The starting design was a nanobody that lay across a strand and the neighbouring helices of its target, a GIY-YIG domain-containing protein from Alphaproteobacteria. All structures and binding effects here are model predictions, not experimental findings.

Target: MRKPSSPEPAKREWFLYILECAGGRLYTGITLNLETRFEAHISGKGARFTRSYPPERIVFTCSFESRSEAQKAEYAVKRMPAAAKRQMIDEAAEENGLKIWANRKD

Starting nanobody: EVQLVESGGGVVQPGGSLRLSCAASGFTRRNYVMYWYRQAAGIERELIATILGDVFTNYVDSVKGRFTISRDNSENTMYLQMNSLRAEDTGLYYCARRGTGEPAVDYWGQGTLVTVSS

Predicted structure:
């Protein structure tokens, strides 16, 4: 009997992510693990920028097959004008409302 | 209802070309970030191409120079132009829109089969 096959998850992928930080400022980074990296930013162990402007939420992610390709994308995104970056974030938002890892108390 | 539907797969000879399409429907926002994956039998699904709005396109090394990801003006249909096809390109090709946040919601098509054989 043929078993239905579900697609396997992709191999380890690198994420580009954008944080919304204090004062509406945006921070762009890359990581293999979004949750661990976000927690590092919140605890002050992430980056100089996010110590100055504490992170509030992840507002954007996308996937790449390697660190090198994520780094190229990071470079491109960091050079975007702020208005274009905000438009990208708004247009990529999830259909059911994006809930993110800021100040969550469960 | 939200759907992604791939089409354009088929049987081609080595060196041939195919153009895959991914039609997106039921989304209330543009499909700004979209992906192509492929899966050969017995192998984990592989991310092969990413399109990030008008900003960036990206390819796995094995397809660079042969495959091109693009979108129509409405950004509701995404394409993968595949040239110089090789036997190792045989597999099931999926388009995807992958979500962010908690909970993340990913959308996958059913896949379209590409067979490259002489």
């Amino acid at each position: 009997m043929r078993k239905p096959s579900s697609p396997e998850p992709a191999k380890r992928e690198w994420f580009l992510y954008i944080l919304e930080c204090a004062g509406g400022r945006l921070y762009t980074g890359i990581t293999l693990n979004l949750e661990t990296r976000f927690e590092a930013h919140i605890s002050g162990k992430g980056a100089r920028f996010t110590r100055s402007y504490p992170p509030e939420r992840i507002v954007f992610t996308c996937s790449f097959e390697s660190r090198s390709e994520a780094q190229k994308a990071e470079y491109a995104v960091k050079r975007m004008p702020a208005a274009a970056k905000r438009q990208m974030i708004d247009e990529a938002a999830e259909e059911n409302g994006l809930k993110i890892w800021a100040n969550r108390k469960d | 209802e939200v759907q992604l539907v791939e089409s354009g797969g088929g049987v081609v000879q080595p060196g041939g070309s195919l153009r895959l399409s991914c039609a997106a429907s039921g989304f209330t926002r543009r499909n700004y970030v979209m992906y192509w994956y492929r899966q050969a039998a017995g192998i984990e699904r592989e991310l092969i191409a990413t399109i990030l709005g008008d900003v960036f396109t990206n390819y796995v090394d094995s397809v660079k120079g042969r495959f091109t990801i693009s979108r129509d003006n409405s950004e509701n249909t995404m394409y993968l132009q595949m040239n110089s096809l090789r036997a190792e390109d045989t597999g099931l090709y999926y388009c995807a829109r992958r979500g962010t946040g908690e909970p993340a919601v990913d959308y996958w098509g059913q896949g379209t089969l590409v067979t490259v054989s002489s």

With each chain numbered sequentially, binder V33, Y35, T50 and L52 covered the target strand around F60 to F64. CDR1 arginines faced the acidic helix bearing target E91, while R98 in CDR3 paired with target E13.

The first trial, Y35H, replaced a CDR1 tyrosine that rested on target C62 and S63 and hydrogen-bonded to the S63 backbone. Computed binding went down. The variant could not be placed reliably; histidine may be too short to reach that backbone.

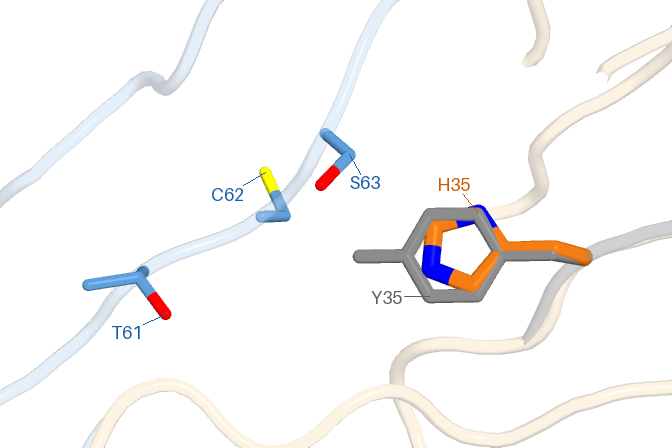
Y35H overlaid on the earlier pose near target T61, C62 and S63, with the old side chain gray, the new orange and the target blue. Dashes in these pictures mark polar contacts in a single prediction; only those that persist from model to model count as bonds in the text.

R29H changed a CDR1 arginine that touched target A93 and hydrogen-bonded to the D90 backbone. It scored far below the working design. No clear binding mode emerged, perhaps because this acidic helix favors a long, positive side chain.

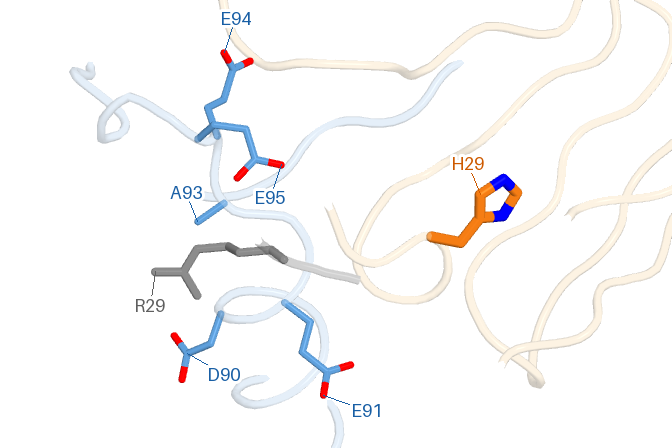
R29H on the earlier pose, with target D90, E91, A93, E94 and E95.

Y59D altered a CDR2 residue with no stable target contact. Predicted affinity hardly moved, and the mutation was not kept. Aspartate found no partner either, and contacts lost elsewhere, including binder T28's hydrogen bond to target E95, seemed dispensable.

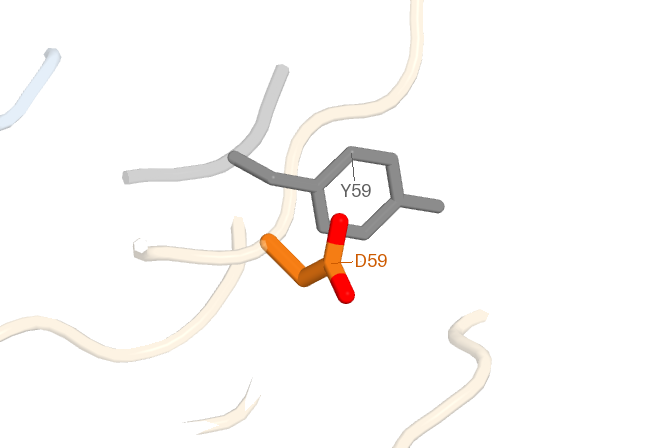
Y59D, with no target residue close enough to draw.

V33L and G99R came together: V33 in CDR1 sat against target F60 and C62, while G99 in CDR3 grazed target T61 and E94. The pair was expected to reduce affinity. Either larger residue might crowd the interface, but there was no dependable pose to inspect.

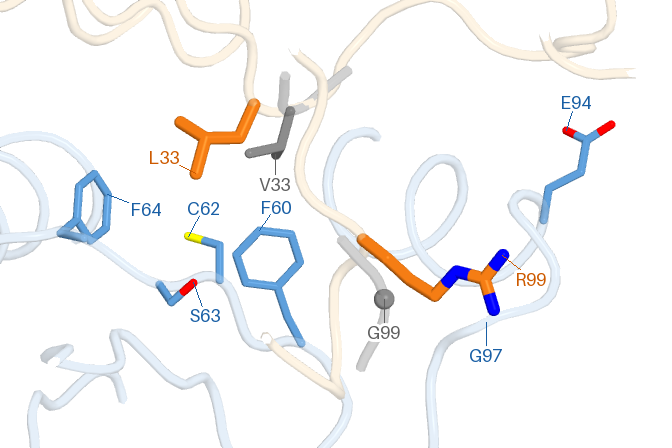
V33L and G99R among target F60, C62, S63, F64, E94 and G97.

T50S removed a methyl group from a CDR2 threonine that met target F64 and hydrogen-bonded to the S63 backbone. Computed binding fell sharply, and the pose became uncertain. Since serine retains the hydroxyl, the methyl probably supplied packing or oriented the hydrogen bond.

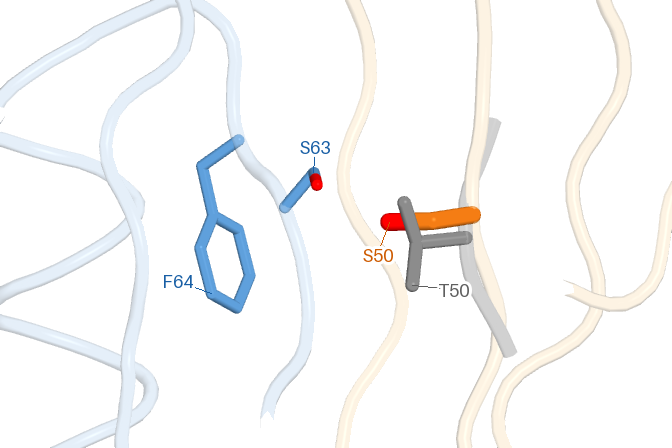
T50S beside target S63 and F64.

Next, N31R changed a CDR1 residue without a steady partner, and E102Y a CDR3 glutamate lying against target W101. This variant was expected to be a stronger binder and became the working design. R31 formed a salt bridge with target E91, while Y102 contacted target L34, E35 and W101, making a backbone hydrogen bond to the last. Binder T100 also gained backbone pairing with target T61. Charge pairing and aromatic packing were both plausible contributors.

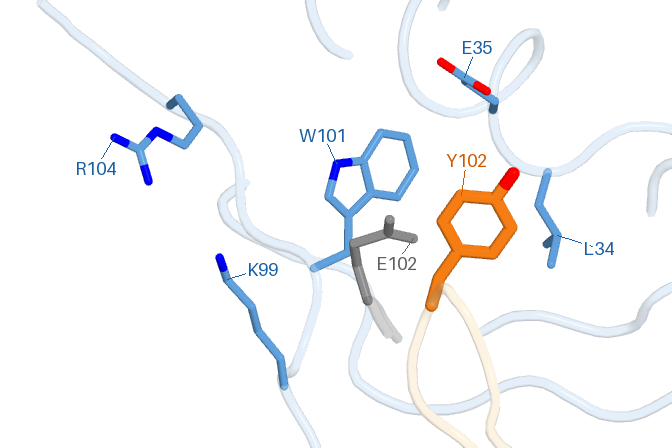
E102Y with target L34, E35, K99, W101 and R104.

G99R was then tried alone, at the glycine skimming target T61 and E94. It scored below the new working design. The arginine held no lasting contact, and binder T100 lost its hydrogen bonds to target T61, suggesting that the loop had been pulled off the strand.

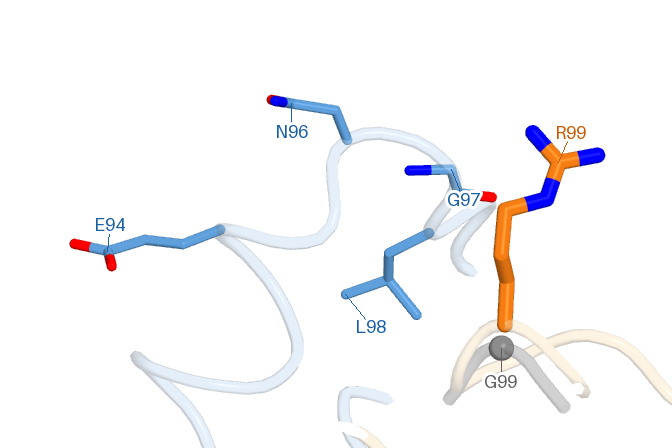
G99R near target E94, N96, G97 and L98.

R29K with G99L replaced that same glycine and the arginine now bonded to the backbone of target D90 and A93. Computed binding was essentially unchanged, and neither was retained. K29 only brushed the helix, while L99 leaned on target E94. Retaining the charge at position 29 may have sufficed, though the two effects could have cancelled.

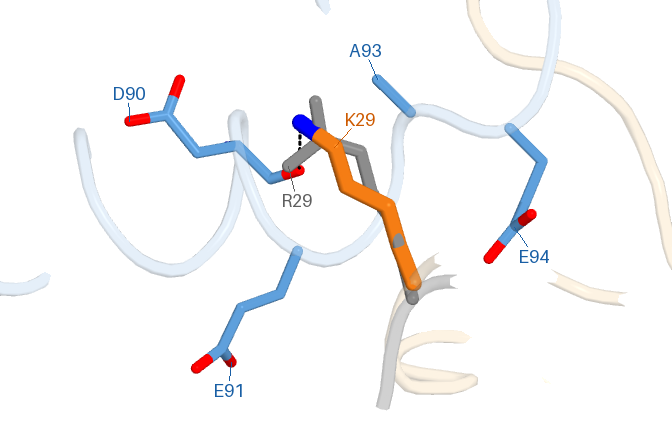
R29K facing target D90, E91, A93 and E94.

Y35T and F56V removed two rings, one bonded to target S63 and the other, in CDR2, nestled among target C62, F64, A73 and V77. By the model, the variant was much less likely to bind. It had no settled pose, and either smaller residue may have left a gap.

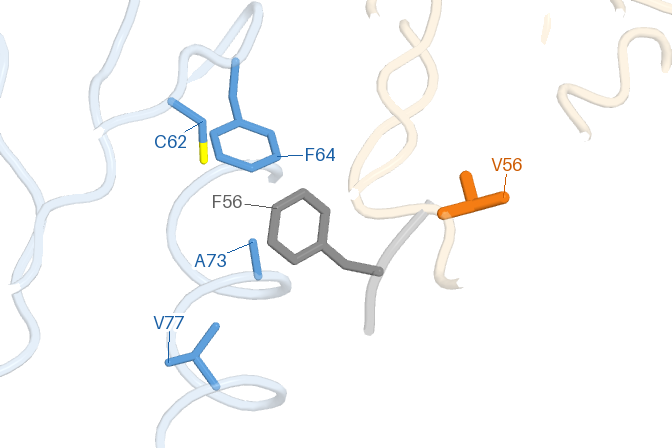
F56V on the earlier pose, with target C62, F64, A73 and V77.

R31N and R98E replaced the arginines paired with target E91 and E13, respectively. Computed binding dropped steeply, leaving no trustworthy pose. Repulsion between binder E98 and target E13 was a likely cause, although R98E was never tested alone.

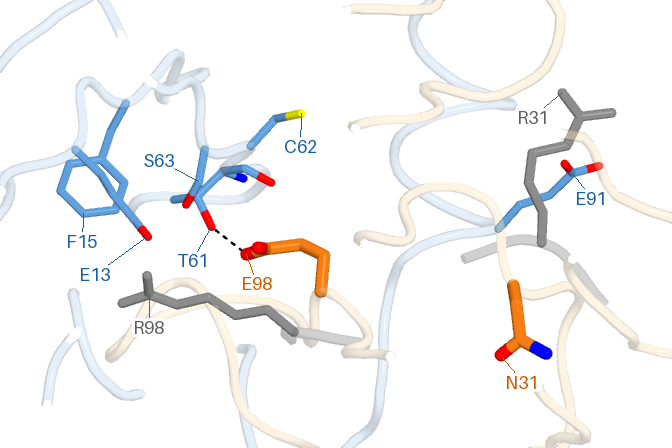
R98E and R31N with target residues including E13, F15 and E91.

R31L exchanged only the arginine bridging to target E91. It scored level with the working design, which kept R31. Leucine made no stable contact, but binder R30 took over the salt bridge. That suggested the earlier gain owed more to Y102.

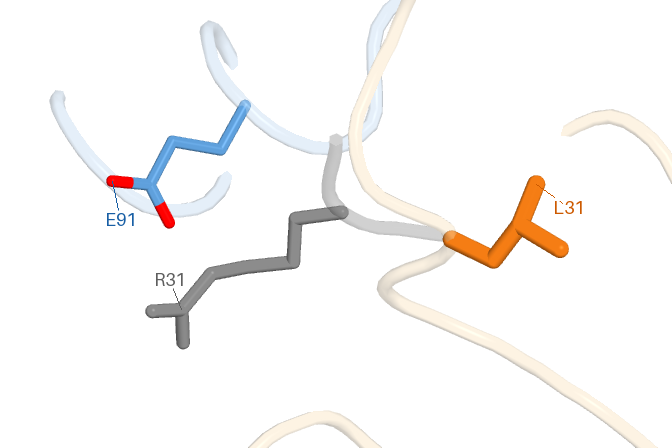
R31L beside target E91.

R29L put leucine where arginine bonded to the backbone of target D90 and A93. This was expected to reduce affinity greatly. No convincing complex emerged; leucine offers neither charge nor a side-chain hydrogen bond, which probably mattered here.

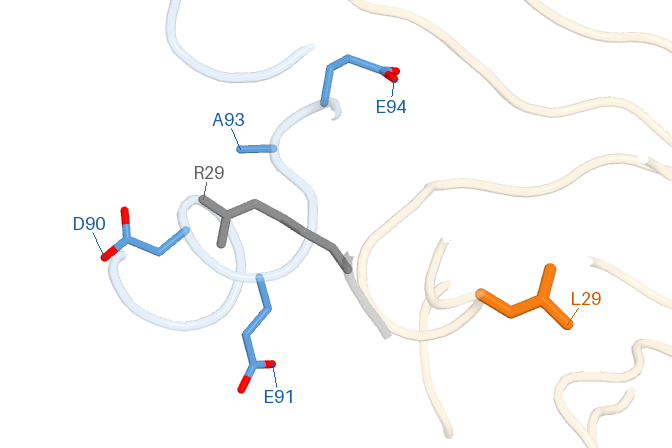
R29L on the earlier pose, near target D90, E91, A93 and E94.

R31F with G99R changed the partner of target E91 and the glycine near target T61 and E94. The result was predicted to be a weaker binder. The pose shifted, F31 met target E95, and R99 made only glancing contacts. Binder T100 again lost its bonds to target T61, as with G99R alone, possibly explaining the decline.

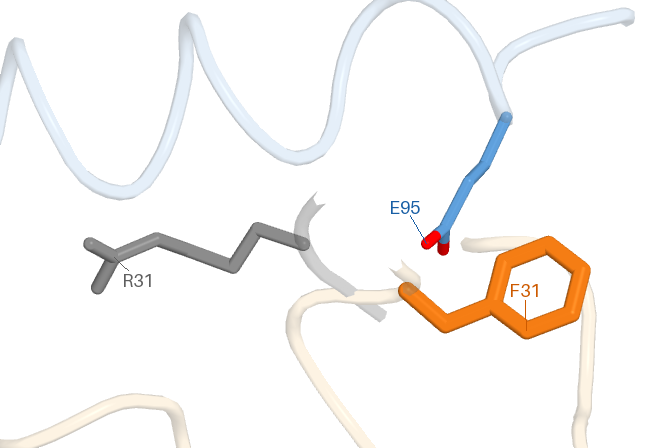
R31F near target E95, with the old binder laid onto the new pose.

V55M lengthened a CDR2 side chain touching target M80 and M88. Computed binding held steady, and valine stayed. Methionine reached the same partners, so its extra length apparently added little.

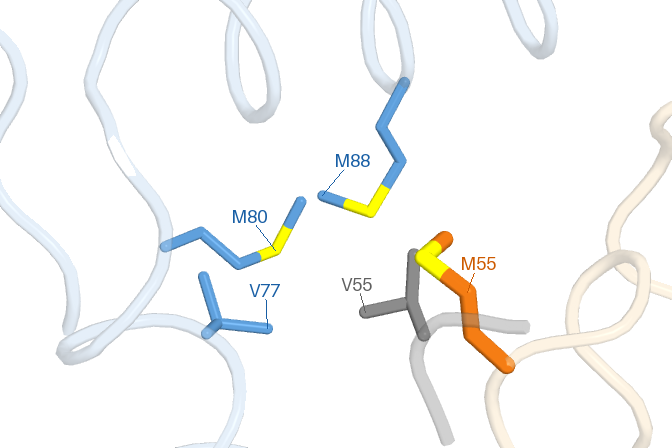
V55M with target V77, M80 and M88.

R29I revisited the arginine holding the backbone of target D90 and A93. The model made this variant far less likely to bind and could not place it with confidence. As with histidine and leucine, loss of a long, positive side chain was the likely reason.

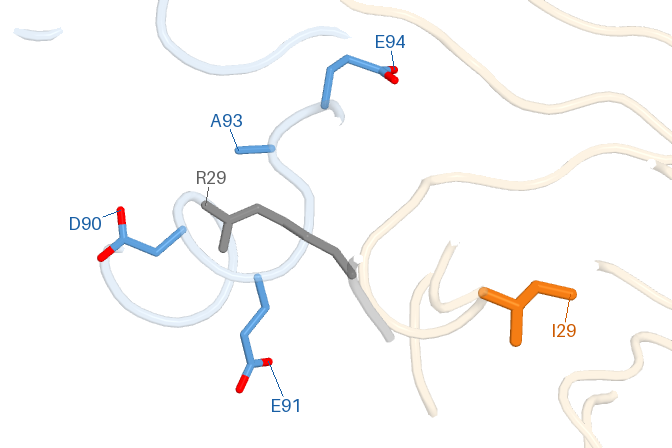
R29I on the earlier pose, beside target D90, E91, A93 and E94.

N58S shortened a CDR2 asparagine that lay against target F64 and hydrogen-bonded to target E69. Computed binding rose greatly, and this became the working design. In a shifted pose, serine still touched both residues and hydrogen-bonded to target E65, as did the backbones of binder A49 and T50. Binder D61 no longer sat near the like-charged target E69, though R31 lost its salt bridge. The smaller side chain probably let this face settle more favorably.

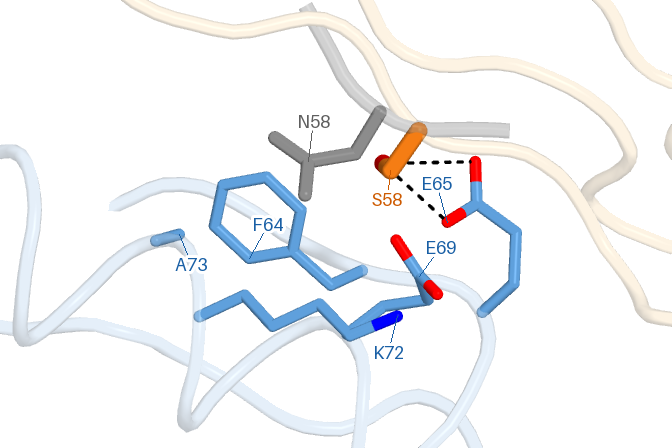
N58S among target F64, E65, E69, K72 and A73.

L52E and S58D introduced acids into CDR2, where leucine touched target F60 and M88 and serine met target F64, E65 and E69. The variant scored far below the working design, with no reliable pose. Burying charge in a hydrophobic patch or setting it beside glutamates could each account for that.

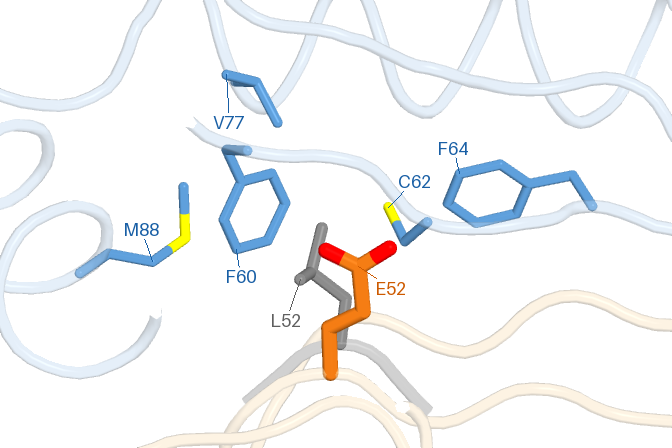
L52E on the earlier pose, with target F60, C62, F64, V77 and M88.

Y35P replaced the tyrosine bonded to the target S63 backbone. It was expected to be a much weaker binder. Proline made no steady contact, and binder T50 lost its hydrogen bonds to target E65, perhaps because proline distorted the nanobody's sheet.

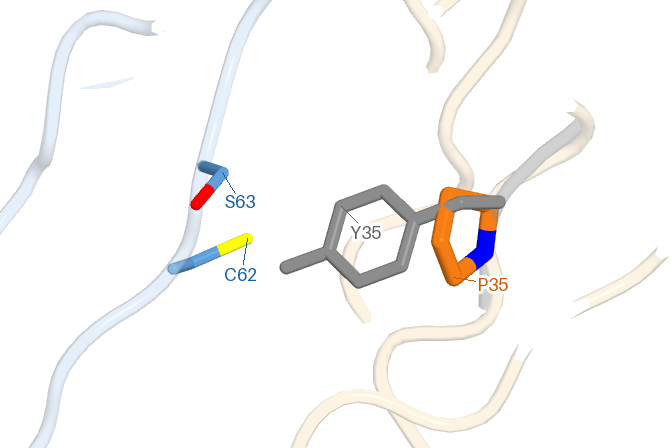
Y35P beside target C62 and S63.

The best design carried N31R, N58S and E102Y, and it scored far above the start with a confidently predicted interface.

Final nanobody: EVQLVESGGGVVQPGGSLRLSCAASGFTRRRYVMYWYRQAAGIERELIATILGDVFTSYVDSVKGRFTISRDNSENTMYLQMNSLRAEDTGLYYCARRGTGYPAVDYWGQGTLVTVSS

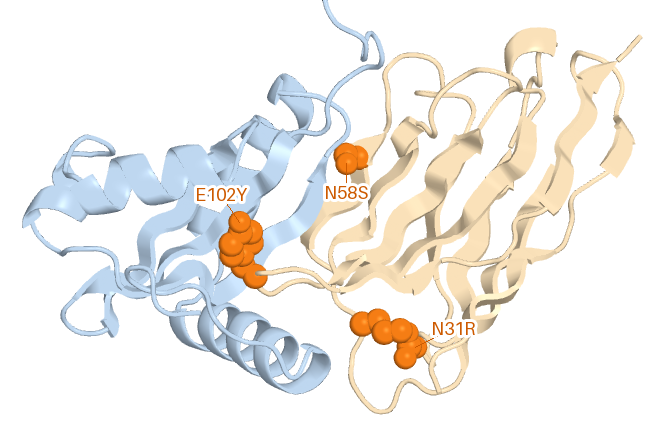
The final complex, with the target pale blue, the binder pale orange and the mutated side chains as orange spheres.

For this target, the predictions favored a binder that held the strand's backbone, with Y35 and T50 bonded to target S63 and T100 paired with target T61. Hydrophobic V33, L52 and F56 covered the surface around target F60 and F64. The preferred designs had a long, positive residue at binder position 29 facing the acidic helix, arginine at 98 for target E13, serine at 58 beside target E65, and probably an aromatic ring at 102 against target W101. Binder positions 31, 55 and 59 tolerated the single substitutions tried. The predictions argued against histidine or aliphatic residues at 29, replacing Y35, trimming T50 and arginine at 99, and, less directly, against acids at 52, 58 or 98.